Researcher: The target is a pyridoxamine 5'-phosphate oxidase N-terminal domain-containing protein from Mycobacteriales: MASLDDAAVRDFLTSGTKTGHLGYTASDGRPLVAPVWFVLDGDRLAFNTGATTAKGRAIGRDPRIVLTVDLQEPPYAFVQVQGCAVVSEDLDEVKRIATLCGARYMGADRAQEFGDRNGVPGELVIWIETDKVIASLDATA

The starting nanobody, numbered sequentially along its chain, is: QVQLVESGGALVQPGGSLRLSCAASGFTLRSISTRWYRQAPGKEREWVAGMASLSTWKSYEDSVKGRFTISRDDARNTVYLQMNSLKPEDTAVYYCNVVRRREYWGQGTQVTVSS

Computed backbone of the complex, before any changes:
């Protein structure tokens, strides 16, 4: 039912500086969750992480991930995006996404600073190849 | 019908090399995440290497990094595991696995590293 093609879903995900809560699988199968900066890159959500971090190593083992974004006040809306990681270490792509994240979360005047800081060897870009979207945009209406 | 068929398992001497193949039918390997696992006698099945959907980035379990290489031939719809500098500890049944929402497994191929 819900889709990343829905305007209301896209608007919720891209408005403001709401972080994503990324779900991933530890080596022993335990669910883990961590916050990430993310952007909507075309029809996919995208974020950066280091290849040797807990997130990066986990995604290398098991590409199944989920990203949840919520509103901390009424109407307590949320979107959950389930899918599989598409991963690149291509520095041009890593820097491009890092720059977009910098623009979103720190402002356009600092976008290049974060692109340079986070767009370096050893970093990855992860796109979520979407399988399912759950959206509750008016949960308390 | 989704099917994965591994081949290439053999008996080899320590220090030798093998190339495992996993031929896929019923889906396109490029569009799905592909992994190699292995299971030694009496042990839990363990992840060895992976290649995510639509990706060229490859990941490896620490004990095989630098010795094993995962690769994919999109035209042949086949994933490979090149195993070099083989050790007796690499003796196991090797399984091809693909994952999207659920996992699909091949039947496995036996690799034995022994003098």
């Amino acid at each position: 039912m819900a889709s990343l093609d829905d305007a209301a879903v896209r608007d919720f995900l891209t408005s403001g500086t709401k972080t994503g809560h990324l779900g991933y699988t530890a080596s022993d199968g335990r669910p883990l969750v961590a916050p990430v900066w993310f952007v909507l890159d075309g029809d996919r959500l995208a974020f950066n992480t280091g290849a040797t971090t807990a997130k990066g190593r986990a995604i290398g083992r098991d590409p199944r991930i989920v990203l949840t974004v919520d509103l901390q006040e009424p109407p307590y809306a949320f979107v959950q995006v389930q899918g599989c990681a598409v991963v690149s270490e291509d520095l041009d792509e890593v820097k491009r996404i890092a720059t977009l994240c910098g623009a979103r979360y720190m402002g356009a005047d600092r976008a290049q600073e974060f692109g340079d800081r986070n767009g370096v060897p050893g970093e990855l870009v992860i796109w979520i190849e979407t399988d399912k979207v759950i959206a509750s945009l008016d949960a308390t209406a | 019908q989704v099917q994965l068929v591994e081949s290439g398992g053999a008996l080899v001497q320590p220090g030798g090399s093998l190339r495992l193949s996993c031929a896929a039918s019923g889906f396109t390997l490029r569009s799905i995440s592909t992994r190699w696992y292995r299971q030694a006698p009496g042990k839990e099945r363990e992840w060895v290497a992976g290649m995510a959907s639509l990706s060229t980035w490859k990941s490896y379990e620490d004990s095989v990094k630098g010795r094993f290489t995962i690769s994919r031939d999109d035209a042949r719809n086949t994933v490979y595991l090149q195993m070099n500098s083989l050790k007796p500890e690499d003796t196991a049944v090797y399984y091809c696995n693909v994952v999207r929402r659920r996992e699909y497994w091949g039947q496995g191929t036996q690799v034995t590293v022994s003098s």

Modeller: All structures and shifts in binding here come from prediction, with nothing measured.

Researcher: What does phenylalanine in place of the nanobody's Ser33, in CDR1, do?

Modeller: The serine rests against target Pro63. The mutant outperforms the starting design in silico and becomes the baseline. The ring touches target Gly60 as well as Pro63, and covering that surface probably outweighs a lost salt bridge between binder Arg35 and target Asp62.

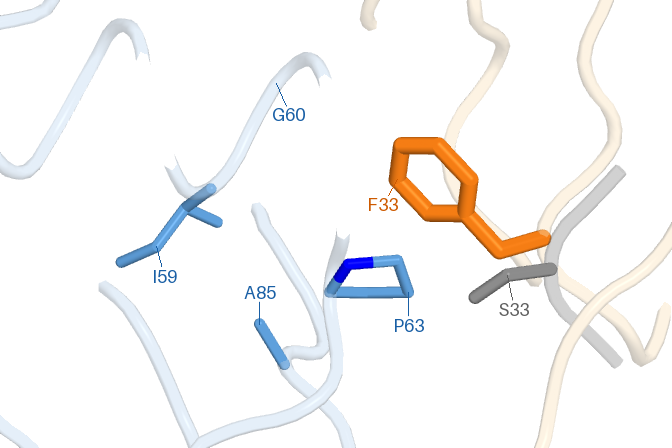
Phenylalanine in place of Ser33 near Gly60 and Pro63, with the old side chain gray, the new one orange and target residues blue. Each close-up shows one of several predicted models, with close polar atoms joined by dashes; the description keeps to bonds found in a majority of the models.

Researcher: And histidine in place of Arg35 in CDR1, with aspartate in place of Gly50 in CDR2?

Modeller: Arg35 hydrogen-bonds to the backbone of target Arg61, despite the like charge of target Arg64 nearby, while Gly50 grazes target Gly60. The pair scores far below the baseline and is dropped. No reliable binding arrangement emerges, and neither change can be singled out.

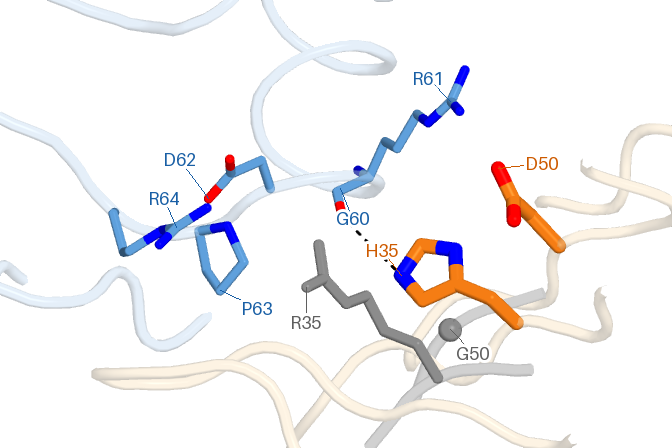
Histidine in place of Arg35 and aspartate in place of Gly50, with target Gly60 through Arg64.

Researcher: What about leucine in place of Trp57, in CDR2?

Modeller: The tryptophan lies against target Gly60, Val87, Glu89 and Leu124. Leucine is predicted to bind far worse, so tryptophan stays. The mutant's placement is uncertain, but leucine is plausibly too small to span the surface that the broad indole covers.

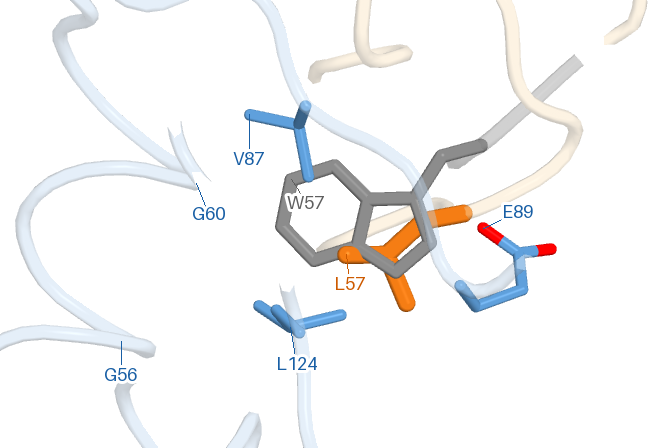
Leucine in place of Trp57, with target Gly60, Val87, Glu89 and Leu124.

Researcher: How does tryptophan in place of Ser55, also in CDR2, fare?

Modeller: Ser55 hydrogen-bonds to the backbone of target Val87. The calculation strongly disfavors this change, and the baseline stands. Tryptophan touches target Val87, Ser88 and Trp127 but loses the hydrogen bond, which suggests that extra bulk cannot substitute for that polar anchor.

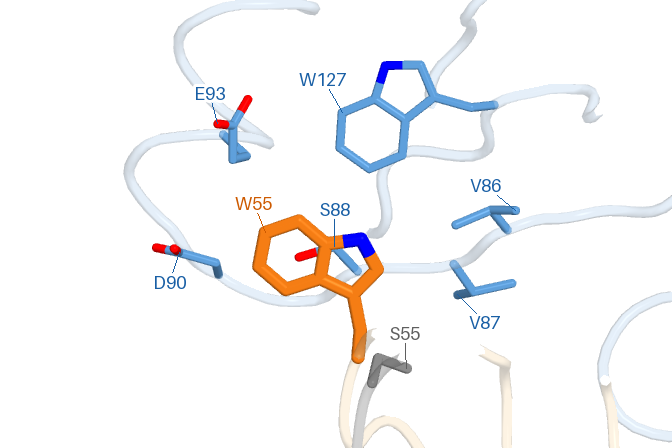
Tryptophan in place of Ser55, with target Val87, Ser88 and Trp127.

Researcher: And lysine in place of Arg100, in CDR3?

Modeller: The arginine forms a salt bridge with target Asp131. The mutant scores about level with the baseline, so arginine remains. Lysine loses the bridge and only brushes target Arg64 and Cys84, implying that this ion pair contributes little.

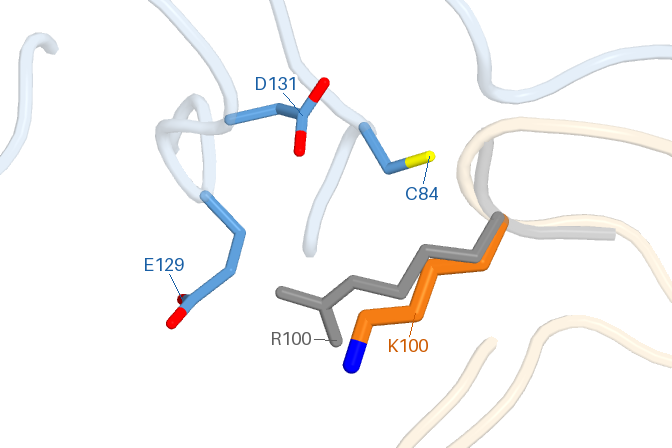
Lysine in place of Arg100, with target Cys84, Glu129 and Asp131.

Researcher: What of lysine in place of Arg35?

Modeller: That arginine supplies the hydrogen bond to the target's Arg61 backbone. Lysine is expected to hurt considerably and is not kept. The bond survives, but binder Ser59 no longer packs against target Gly60, nor binder Glu103 against target Arg64. Arginine's longer reach and flat tip may help seat these other residues.

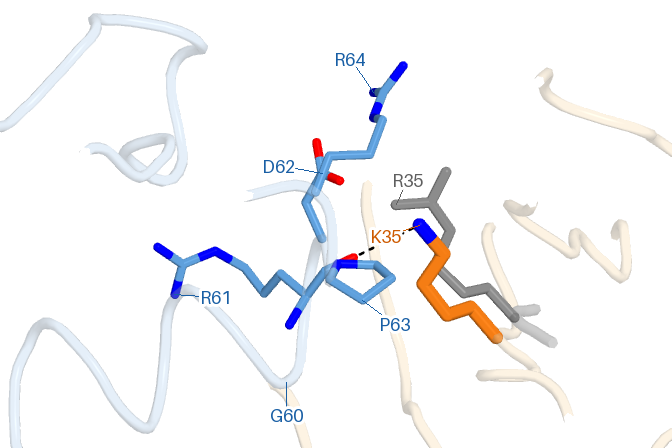
Lysine in place of Arg35, with target Gly60 through Arg64.

Researcher: Suppose we put threonine in place of Ser55?

Modeller: Again the serine's contact is its hydrogen bond to the target's Val87 backbone. Threonine is predicted to bind better, and the baseline now includes it. It keeps the bond and packs against Val87, while binder Leu54 gains contact with target Val86. Its methyl group probably snugs up the fit while the hydroxyl preserves the anchor.

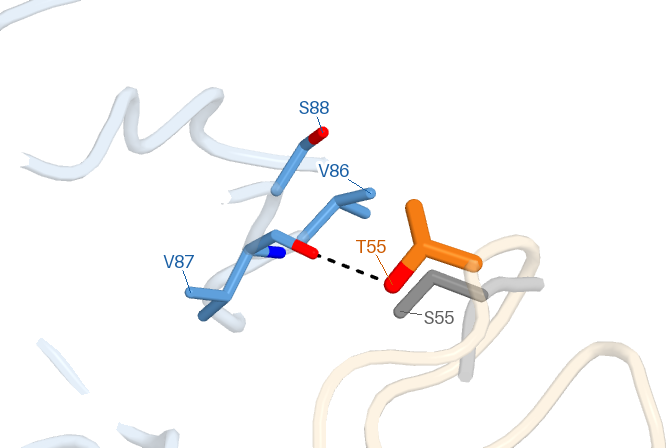
Threonine in place of Ser55, with target Val86, Val87 and Ser88.

Researcher: How about serine in place of Ala52 together with alanine in place of Ser53?

Modeller: Both CDR2 residues make only glancing contact, Ala52 with target Val87 and Ser53 with target Ala85 and Val86. The calculation favors the pair, making it the new baseline. Ser52 packs against Val87 and hydrogen-bonds to its backbone, while Ala53 just skims Val86. Another bond to that strand is a plausible explanation, though the two changes' contributions cannot be separated.

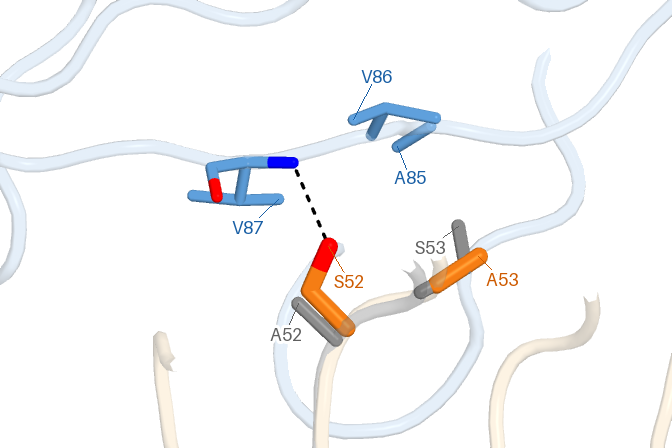
Serine in place of Ala52 and alanine in place of Ser53, with target Ala85, Val86 and Val87.

Researcher: What happens with leucine in place of Phe33?

Modeller: The ring covers target Gly60 and Pro63. This mutant underperforms badly in silico, so phenylalanine stays. Like the original serine, leucine reaches only Pro63. A flat ring seems better suited to lying over glycine, which has no side chain to shield its backbone.

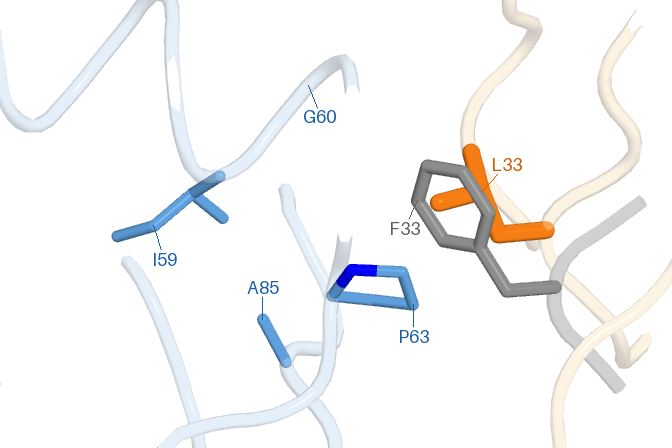
Leucine in place of Phe33, with target Ile59, Gly60, Pro63 and Ala85.

Researcher: And arginine in place of Ser52, with serine in place of Arg101 in CDR3?

Modeller: Ser52 and Arg101 each touch a target residue and hydrogen-bond to its backbone, Val87 and Asp131 respectively. Together the changes are expected to hurt greatly, and neither is retained. The complex cannot be modelled with confidence. Arginine might crowd the space beside Val87, but either change could be responsible.

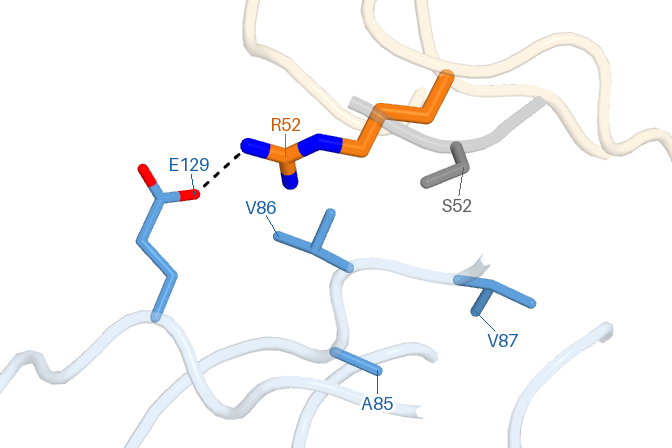
Arginine in place of Ser52, with target Ala85, Val86, Val87 and Glu129.

Researcher: What about just lysine in place of Arg101?

Modeller: Arg101 leans on target Asp131 and bonds to its backbone. Predicted binding is essentially unchanged, as is the baseline. Lysine keeps the packing without the hydrogen bond, so that bond appears dispensable.

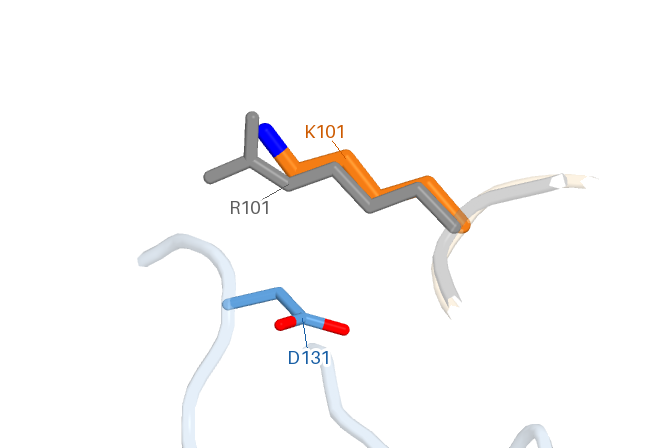
Lysine in place of Arg101, beside target Asp131.

Researcher: And valine in place of Arg101?

Modeller: This replaces the same Asp131 partner with a short, uncharged residue. The calculation shows no real preference, and arginine stays. Valine still touches target Asp131, suggesting that neither length nor positive charge is needed here.

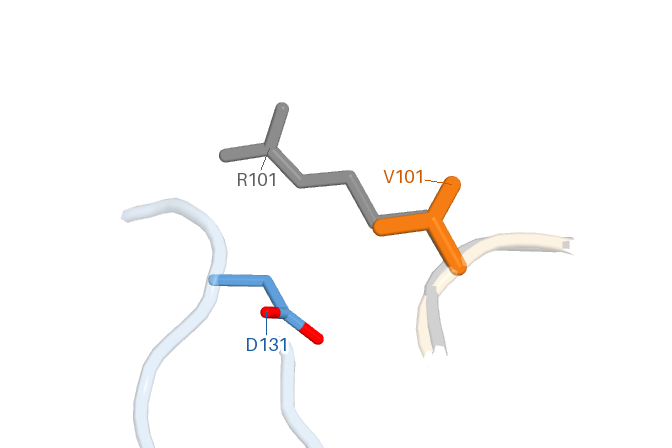
Valine in place of Arg101, beside target Asp131.

Researcher: How does isoleucine in place of Leu54, in CDR2, compare?

Modeller: Leucine sits against target Val86. The two score about the same, so leucine remains. Isoleucine makes the same contact, and this nonpolar spot apparently accepts either branching pattern.

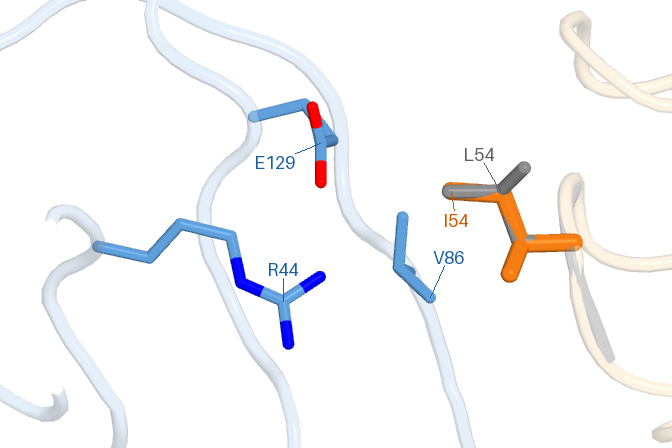
Isoleucine in place of Leu54, with target Arg44, Val86 and Glu129.

Researcher: What about isoleucine in place of Trp57, plus lysine in place of Arg101?

Modeller: Trp57 spans target Gly60, Val87, Glu89 and Leu124, and Arg101 holds target Asp131. The mutant scores far below the baseline and is set aside. It has no dependable predicted placement. Since Lys101 alone is neutral, losing the indole is the likely cause, echoing leucine at position 57.

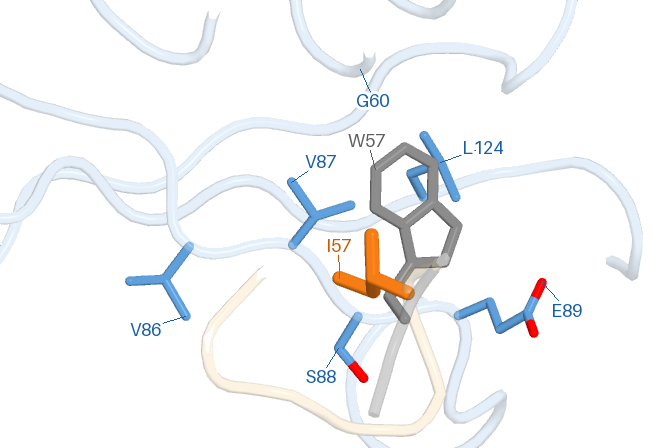
Isoleucine in place of Trp57, laid onto the earlier design's pose, with target Gly60, Val87, Glu89 and Leu124.

Researcher: And leucine in place of Phe33, with serine in place of Arg100?

Modeller: Phe33 covers target Gly60 and Pro63, while Arg100 packs against target Asp131 and forms a salt bridge with it. This combination is predicted to bind much worse, leaving the baseline intact. Its position on the target is unresolved. Leu33 alone could account for the drop, so Ser100's effect remains unknown.

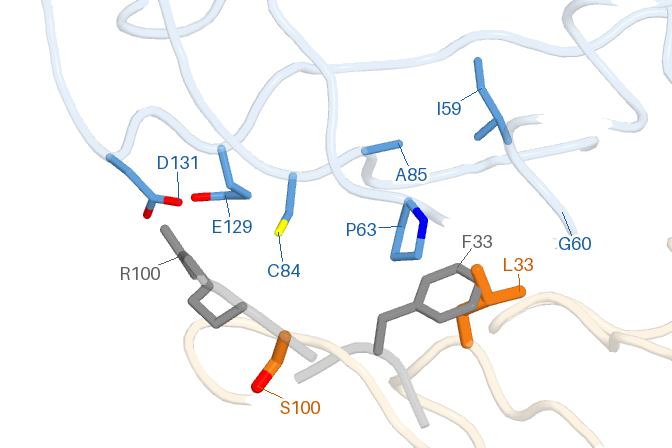
Leucine in place of Phe33 and serine in place of Arg100, with target Gly60, Pro63 and Asp131.

Researcher: Which design comes out best overall?

Modeller: The one carrying Phe33, Ser52, Ala53 and Thr55, which is predicted to bind far better than the start, with a confidently modelled interface: QVQLVESGGALVQPGGSLRLSCAASGFTLRSIFTRWYRQAPGKEREWVAGMSALTTWKSYEDSVKGRFTISRDDARNTVYLQMNSLKPEDTAVYYCNVVRRREYWGQGTQVTVSS

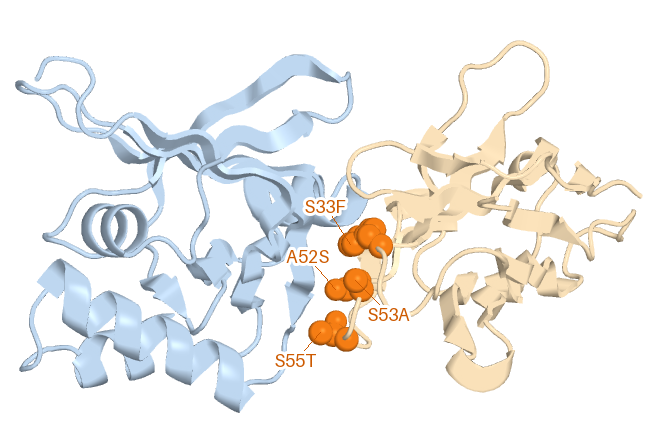
The final complex, with the target pale blue, the binder pale orange and side chains that differ from the start as orange spheres.

Researcher: So what does this target want from a binder?

Modeller: The predictions favor broad aromatic side chains around the target's Gly60: binder Phe33 reaching Pro63, and Trp57 reaching Val87, Glu89 and Leu124. They also favor small hydroxyl-bearing residues bonding to the target's Val87 backbone, namely Thr55 and probably Ser52, with leucine or isoleucine at binder position 54 against Val86. Binder Arg35 is preferred at the target's Arg61 backbone.

Other modelled contacts go untested: binder Trp47 and Ser59 meet target Gly60, binder Val99 and Glu103 meet target Arg64, and binder Asp62 pairs with target Arg57. Binder positions 100 and 101, near target Asp131, look more forgiving. The calculations advise against aliphatic replacements for the rings at 33 and 57, lysine at 35, and bulk that sacrifices the hydrogen bond at 55.